# Nanobody substitutions against a Synechococcus YCII-like domain protein

The target is a YCII-like domain protein from an unclassified Synechococcus.

Target sequence: MAWFVKHETFTAEMAALSVEQRRSHLDAHRQWVQQEKDKGRTIHSGFLVDENRLPGGGGLLVFVANNFQEALNWVQTDPMIRHGLVDWSISEWIVDCEETFITRSTDFNRCN

Starting nanobody (the binder), numbered sequentially: EVQLVESGGGLVQAGGSLRLSCVASGIALSDYYMAWYRQPPGNERDWVATIHYDRTEYADSVKGRFTVSRDNAKNTLYLQMNSLEPEDTATYYCWDGYLGIWGQGTLVTVSS

Predicted structure:
């Protein structure tokens, strides 16, 4: 069991969709995350903002998988990836310092 | 057509109050990330306040004076601005982080 990170950004194709189409795909993604959590996968998800607190169309997914190949296969079940709406990458995250919220908590809190 | 429309701007004396509204049309707002930004004359757009679900955050320069709120039944985001200062003079924009859209802006002018 290992920790993985998926980083993603919206493609030009996603940006060109109507607001209603974008809403529909984003709703499908959020439903996919909830369904996978209900099946027992450990997932933390959110979006990234820049120094002006503007979301740049990017997201971060932190999750547990058995190995890199499983992680790679699993993220490709995400509707956003299946429809080619994000550029994405995954990495294994070797945790060096952790707080209760990553392992035992509901808060996104500090590593101190 | 899906759009955000700000209103409630105008000329006000220092120490006064204004309430800005941002009404969504063509789609229902969600509980997702929305924010207010402002662009002072001749300057870059600066973050003012964020609402995400029931959590709110404020720029240091407005904390304690401004309050962001949302009424999903009215499809509207609000910014209550109290104790206005000349430095608050700017065009105010609302931003919906789920839909990825900006409003047109509403001008606030605070005279000394």
């Amino acid at each position: 069991m290992a920790w993985f990170v998926k980083h993603e950004t919206f493609t030009a194709e996603m940006a060109a969709l109507s607001v209603e189409q974008r809403r529909s795909h984003l709703d499908a993604h959020r439903q996919w995350v909830q369904q996978e959590k209900d099946k027992g996968r450990t997932i933390h998800s959110g979006f990234l903002v820049d120094e002006n607190r503007l979301p740049g169309g990017g997201g971060l997914l932190v999750f547990v998988a058995n190995n890199f190949q499983e992680a790679l296969n699993w993220v490709q079940t995400d509707p956003m990836i299946r429809h080619g709406l994000v550029d994405w990458s995954i990495s294994e995250w070797i945790v060096d310092c952790e707080e209760t919220f990553i392992t035992r908590s509901t808060d996104f809190n500090r590593c101190n | 057509e899906v759009q955000l429309v700000e209103s409630g701007g105008g000329l006000v004396q220092a120490g006064g109050s204004l309430r800005l509204s941002c009404v969504a049309s063509g789609i229902a707002l969600s509980d997702y990330y929305m924010a207010w930004y402002r662009q002072p004359p001749g300057n870059e757009r600066d973050w003012v306040a964020t609402i995400h679900y029931d959590r709110t955050e404020y720029a240091d320069s407005v904390k304690g004076r401004f309050t962001v709120s949302r009424d999903n039944a009215k499809n509207t985001l609000y910014l209550q601005m109290n104790s206005l200062e000349p430095e608050d003079t700017a065009t105010y924009y609302c931003w919906d982080g789920y839909l990825g859209i900006w409003g047109q802006g509403t001008l606030v002018t605070v005279s000394s």

All structures and outcomes here are computed predictions, not measurements.

Round 1. The binder takes Y to H at position 53 (CDR2) and Y to T at position 98 (CDR3). Y53 hydrogen-bonds to target R30, while Y98 lies against target R23, L26, D27 and R30 and hydrogen-bonds to L26 and D27. Predicted binding decreases, and the start remains the working design. H53 has no stable contact and T98 keeps only R23, so either loss could be responsible.

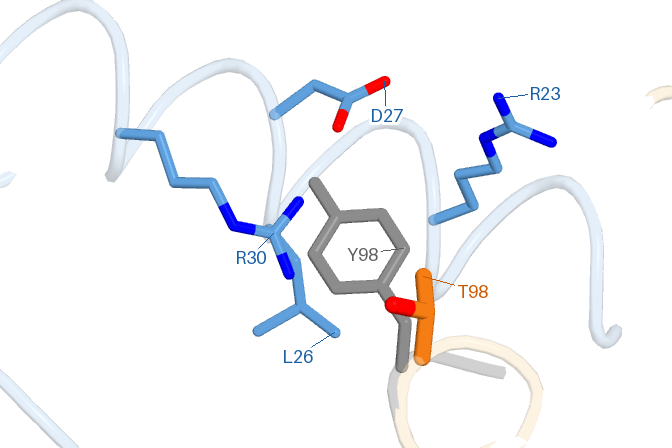
Y98T beside target R23, L26, D27 and R30, with the old side chain gray, the new one orange and target residues blue. The close-ups each come from a single predicted structure, whose polar contacts are dashed; the text counts only contacts that most of the models share.

Round 2. S to L at position 30 (CDR1) accompanies Y to H at position 98. S30 grazes target R23, and Y98 spans the helix carrying it. The mutant is expected to bind far less avidly than the working design. It cannot be placed reliably on the target, and losing Y98 is a plausible but unisolated cause.

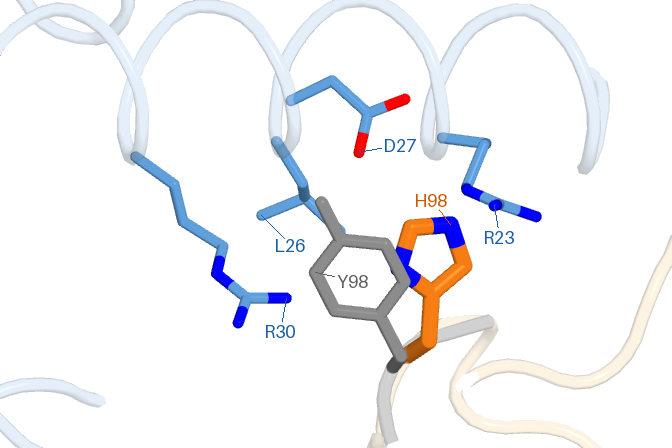
Y98H, laid onto the earlier design's pose, with target R23, L26, D27 and R30.

Round 3. The substitutions are Y to N at position 33 (CDR1) and I to Y at position 101 (CDR3). Y33 rests on target F47 and P55 and hydrogen-bonds to the R53 backbone, while I101 brushes target V19 and R22. With both present, the modelled hold loosens sharply. No dependable binding arrangement emerges. Asparagine may be too small to replace Y33, though Y101 could also contribute.

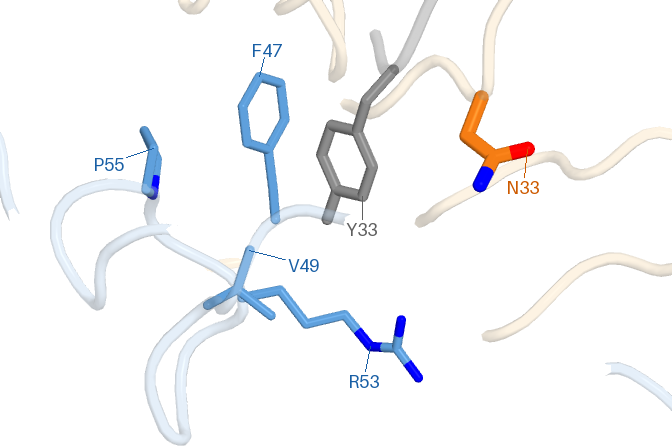
Y33N with target F47, V49, R53 and P55.

Round 4. Y to I at position 32 (CDR1) is paired with Y to N at position 98. Y32 touches target F47, and Y98 covers the target helix from R23 to R30. The computed change in binding is a large decrease. The placement is again uncertain, which suggests that at least one of these aromatic rings matters.

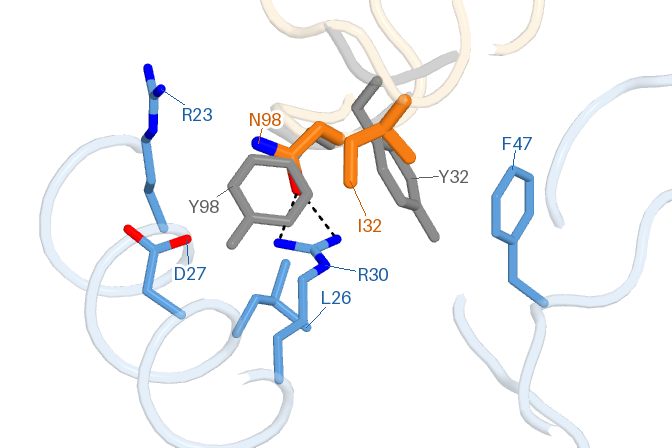
Y98N and Y32I with target R23, L26, D27, R30 and F47.

Round 5. The binder takes G to R at position 26 (CDR1) and I to V at position 101. G26 skims target E20, as I101 does target V19 and R22. The mutant is predicted to bind about as well as the working design, which is retained. V101 settles against V19, and R26 stays marginal, forming no salt bridge with E20.

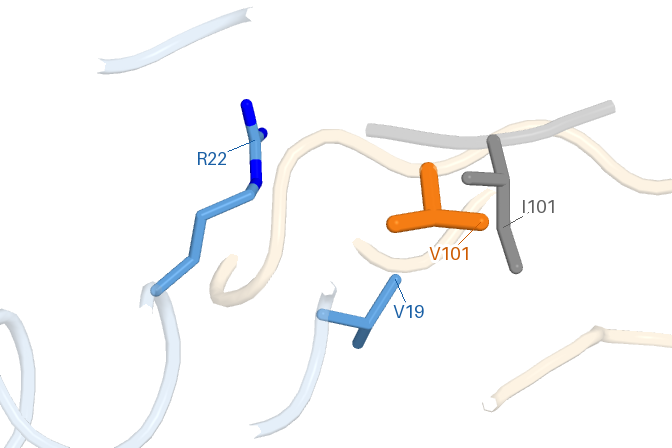
I101V with target V19 and R22.

Round 6. A to T at position 28 (CDR1) accompanies G to R at position 100 (CDR3). The A28 backbone hydrogen-bonds to target R23, and G100 hardly reaches target R22. The predicted hold tightens, and this becomes the working design. R100 reaches target F10, while T28 only grazes R23 and binder Y53 and Y98 lose some contacts. Arginine's long side chain may cover nonpolar surface that glycine cannot, but neither substitution is tested alone.

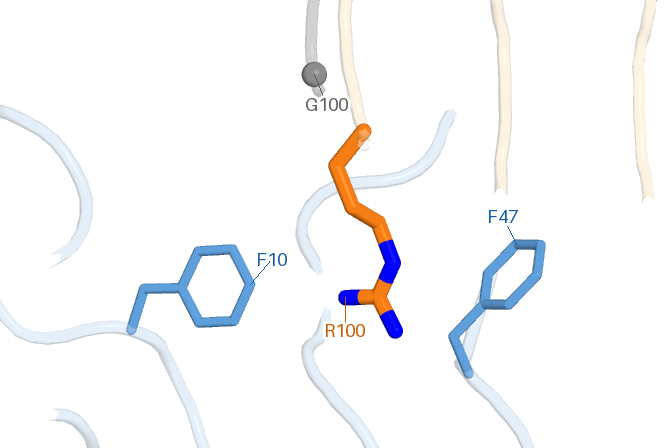
G100R with target F10 and F47.

Round 7. Two CDR2 substitutions come together, H to V at position 52 and R to D at position 55. Neither original residue has a lasting target contact. Predicted binding falls steeply. The new residues make no lasting contact either, and the small rearrangements elsewhere do not explain the result.

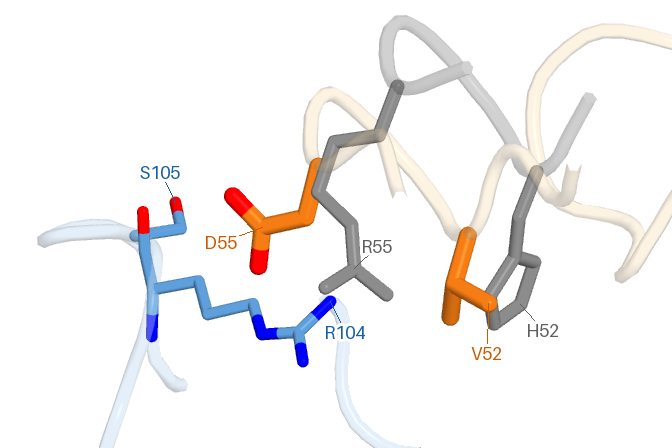
R55D and H52V with target R104 and S105.

Round 8. The substitution is E to W at position 57 (CDR2), where glutamate forms a salt bridge with target R53. The mutant is expected to bind less avidly than the working design. W57 only brushes R53. Although binder Y33 and Y37 gain backbone hydrogen bonds, the lost charge pair probably matters more.

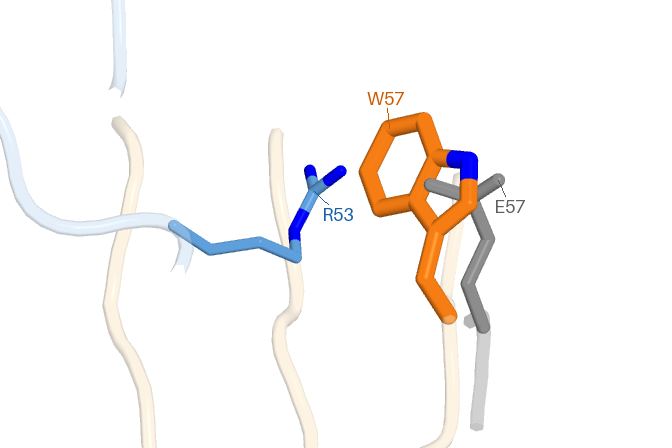
E57W with target R53.

Round 9. Y to H at position 33 is combined with L to Q at position 99 (CDR3). Y33 rests on target F47, and L99 on target R23. With this pair, the modelled hold loosens greatly. Both contacts survive, but binder Y98 loses its hydrogen bond to target D27 and other packing slips. More polar side chains may suit these sites poorly, though the contacts only partly explain so large a drop.

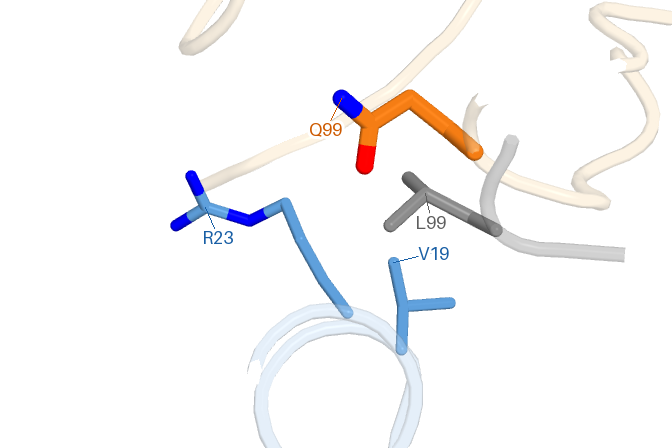
L99Q with target V19 and R23.

Round 10. R to D at position 55 is paired with R to G at position 100. R55 has no stable partner, whereas R100 lies on target F10. Computed binding decreases. D55 gains a salt bridge with target R110, but G100 no longer reaches F10. This fits a useful role for R100 without proving it, since D55 also features in the weakened variant of round 7.

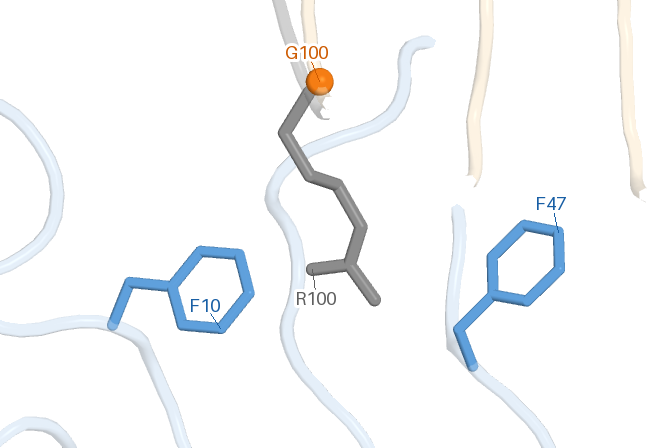
R100G with target F10 and F47.

Round 11. The binder takes H to V at position 52 and W to F at position 95 (CDR3). H52 has no steady partner, and W95 touches target F47 and P55. The mutant is predicted to bind more avidly and becomes the working design. F95 sits on target L54 and P55, while V52 remains out of contact. Binder D31 gains a salt bridge with target R30, and binder Y33 and Y37 gain hydrogen bonds to the backbone of target R53 and N52, respectively. The smaller ring may seat this loop better, although V52 could share the credit.

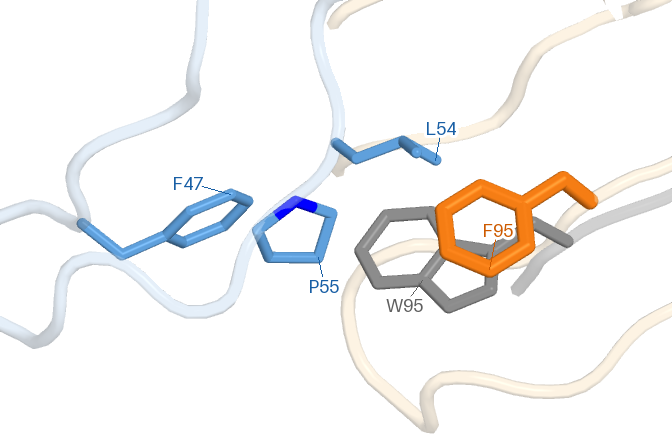
W95F with target F47, L54 and P55.

Round 12. The substitution is I to W at position 101, where isoleucine touches target V19. The predicted hold tightens, and W101 joins the working design. Tryptophan meets the same residue, and binder V2 moves from V19 to target E20. A broader nonpolar face may cover V19 better, but the contacts alone reveal little.

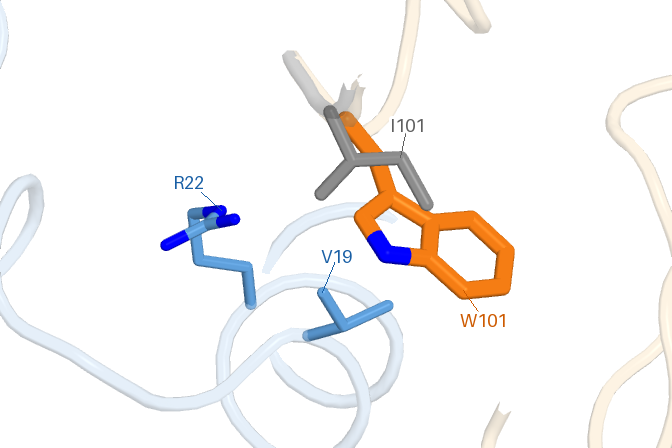
I101W with target V19 and R22.

Round 13. L to E at position 99 accompanies R to Y at position 100. L99 lies against target V19 and R23, with a backbone hydrogen bond to R22, and R100 touches target F10 and P55. Predicted binding drops sharply. The binder shifts, bringing Y100 onto target F47 and G57 as well. E99 pairs with target R30 but approaches the like-charged D27, and binder D31 loses its bridge to R30. The new contacts apparently fail to offset this displacement.

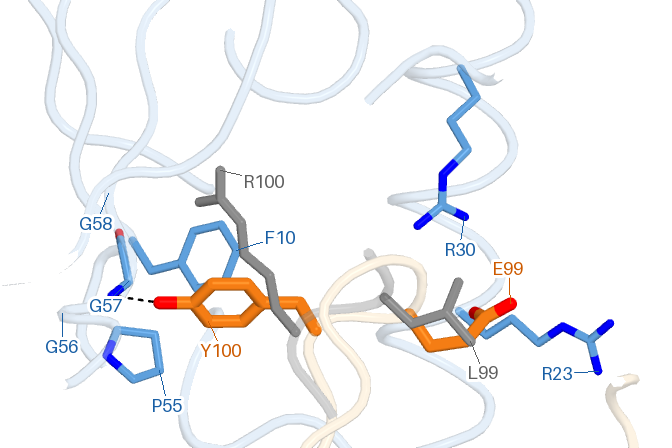
R100Y and L99E, with the old binder laid onto the new pose, beside target F10, R23, R30, P55 and G57.

Round 14. The substitution is F to V at position 95, whose ring rests on target L54 and P55. The mutant is expected to bind far less avidly than the working design. V95 makes no stable contact, and binder Y98 loses its packing against target R23 and R30. Valine is probably too short to reach the loop that both aromatic residues touch.

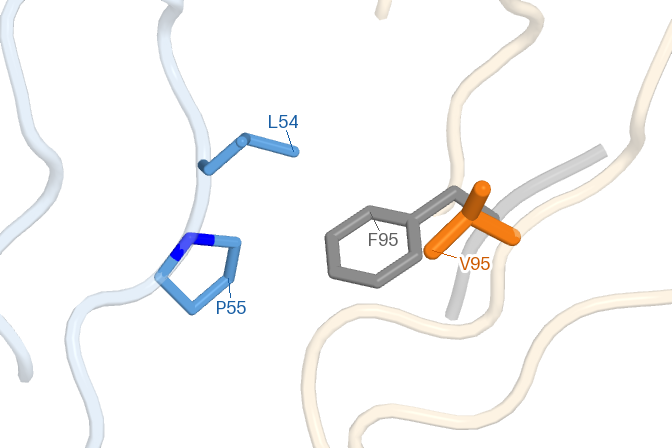
F95V with target L54 and P55.

Round 15. L to E at position 99 is made alone, replacing the leucine against target V19 and R23. The modelled hold loosens. E99 keeps these contacts and the backbone bond to target R22, and adds a salt bridge with R23. That bridge may not repay the cost of stripping water from a carboxylate beside nonpolar V19.

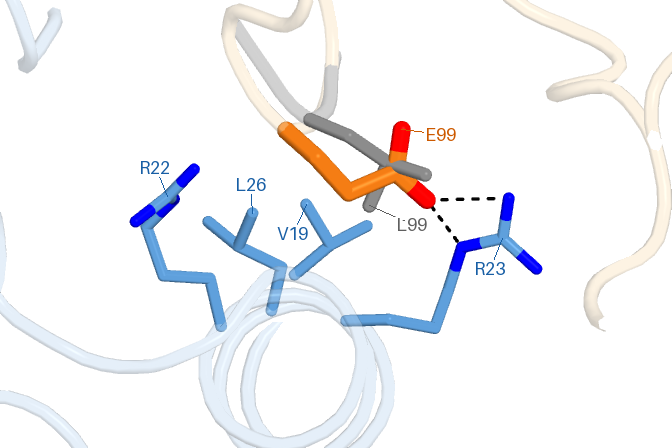
L99E with target V19, R22, R23 and L26.

Round 16. The substitution is E to D at position 57, the salt-bridge partner of target R53. Computed binding is essentially unchanged, and the working design keeps E57. D57 preserves the bridge, suggesting that charge matters more here than exact length.

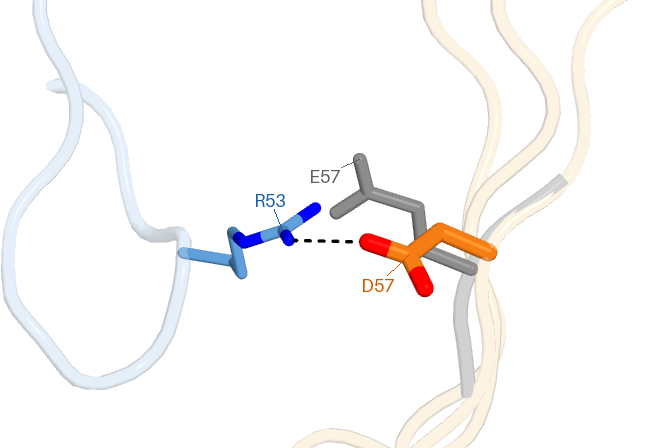
E57D with target R53.

Round 17. Y to G at position 53 replaces a residue that hydrogen-bonds to target R30. The mutant is predicted to bind less avidly than the working design. G53 has no lasting contact, so the missing bond is a likely cause, perhaps along with added loop flexibility.

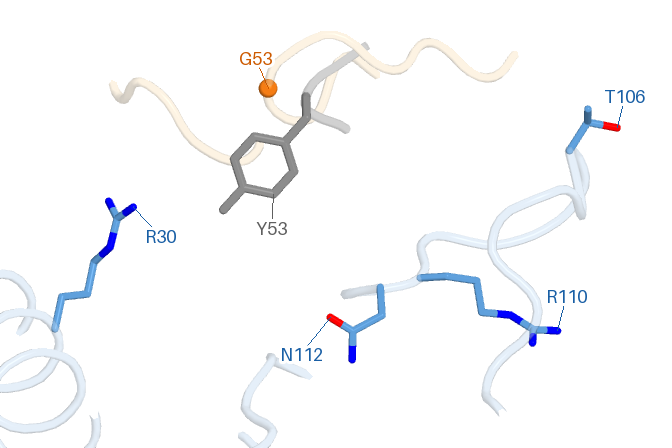
Y53G with target R30, T106, R110 and N112.

Round 18. T to P at position 28 is paired with Y to R at position 53. The T28 backbone hydrogen-bonds to target R23, and Y53 to target R30. With both substitutions, the predicted hold loosens. P28 keeps the backbone bond, but binder I27 leaves R23, and binder R53 sits near the positively charged target R30. Repulsion is a plausible cause, though proline may contribute.

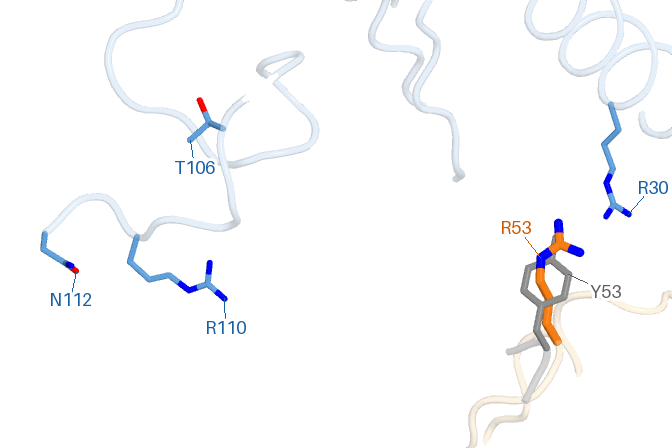
Y53R with target R30, T106, R110 and N112.

The best design overall is that of round 12, carrying A28T, H52V, W95F, G100R and I101W. Its interface is confidently modelled, and it is predicted to bind far better than the start.

Final sequence: EVQLVESGGGLVQAGGSLRLSCVASGITLSDYYMAWYRQPPGNERDWVATIVYDRTEYADSVKGRFTVSRDNAKNTLYLQMNSLEPEDTATYYCFDGYLRWWGQGTLVTVSS

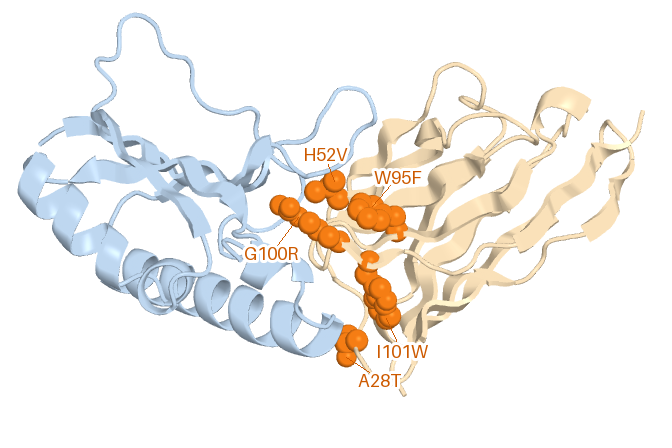
The final complex, with the target pale blue, the binder pale orange and side chains that differ from the start as orange spheres.

The predictions favor a binder that engages both the target helix from V19 to R30 and the loop from N52 to P55. On the helix, they favor tyrosine at binder position 98, although it is only ever replaced alongside another residue. They also favor nonpolar leucine at 99, bulky tryptophan at 101 against target V19, and tyrosine at 53 to hydrogen-bond with target R30.

At the loop, they favor an aromatic ring at binder position 95 over target L54 and P55, and either acidic residue at 57 opposite target R53. Paired substitutions lend weaker support to Y32 and Y33 against target F47, and to R100 reaching target F10.

The predictions disfavor a small side chain at binder position 95, glycine at 53, loss of the acid at 57 and, less certainly, polar replacements for Y33 or a positive charge facing target R30. Despite the target's many arginines, an added salt bridge does not ensure better predicted binding, as glutamate at binder position 99 shows.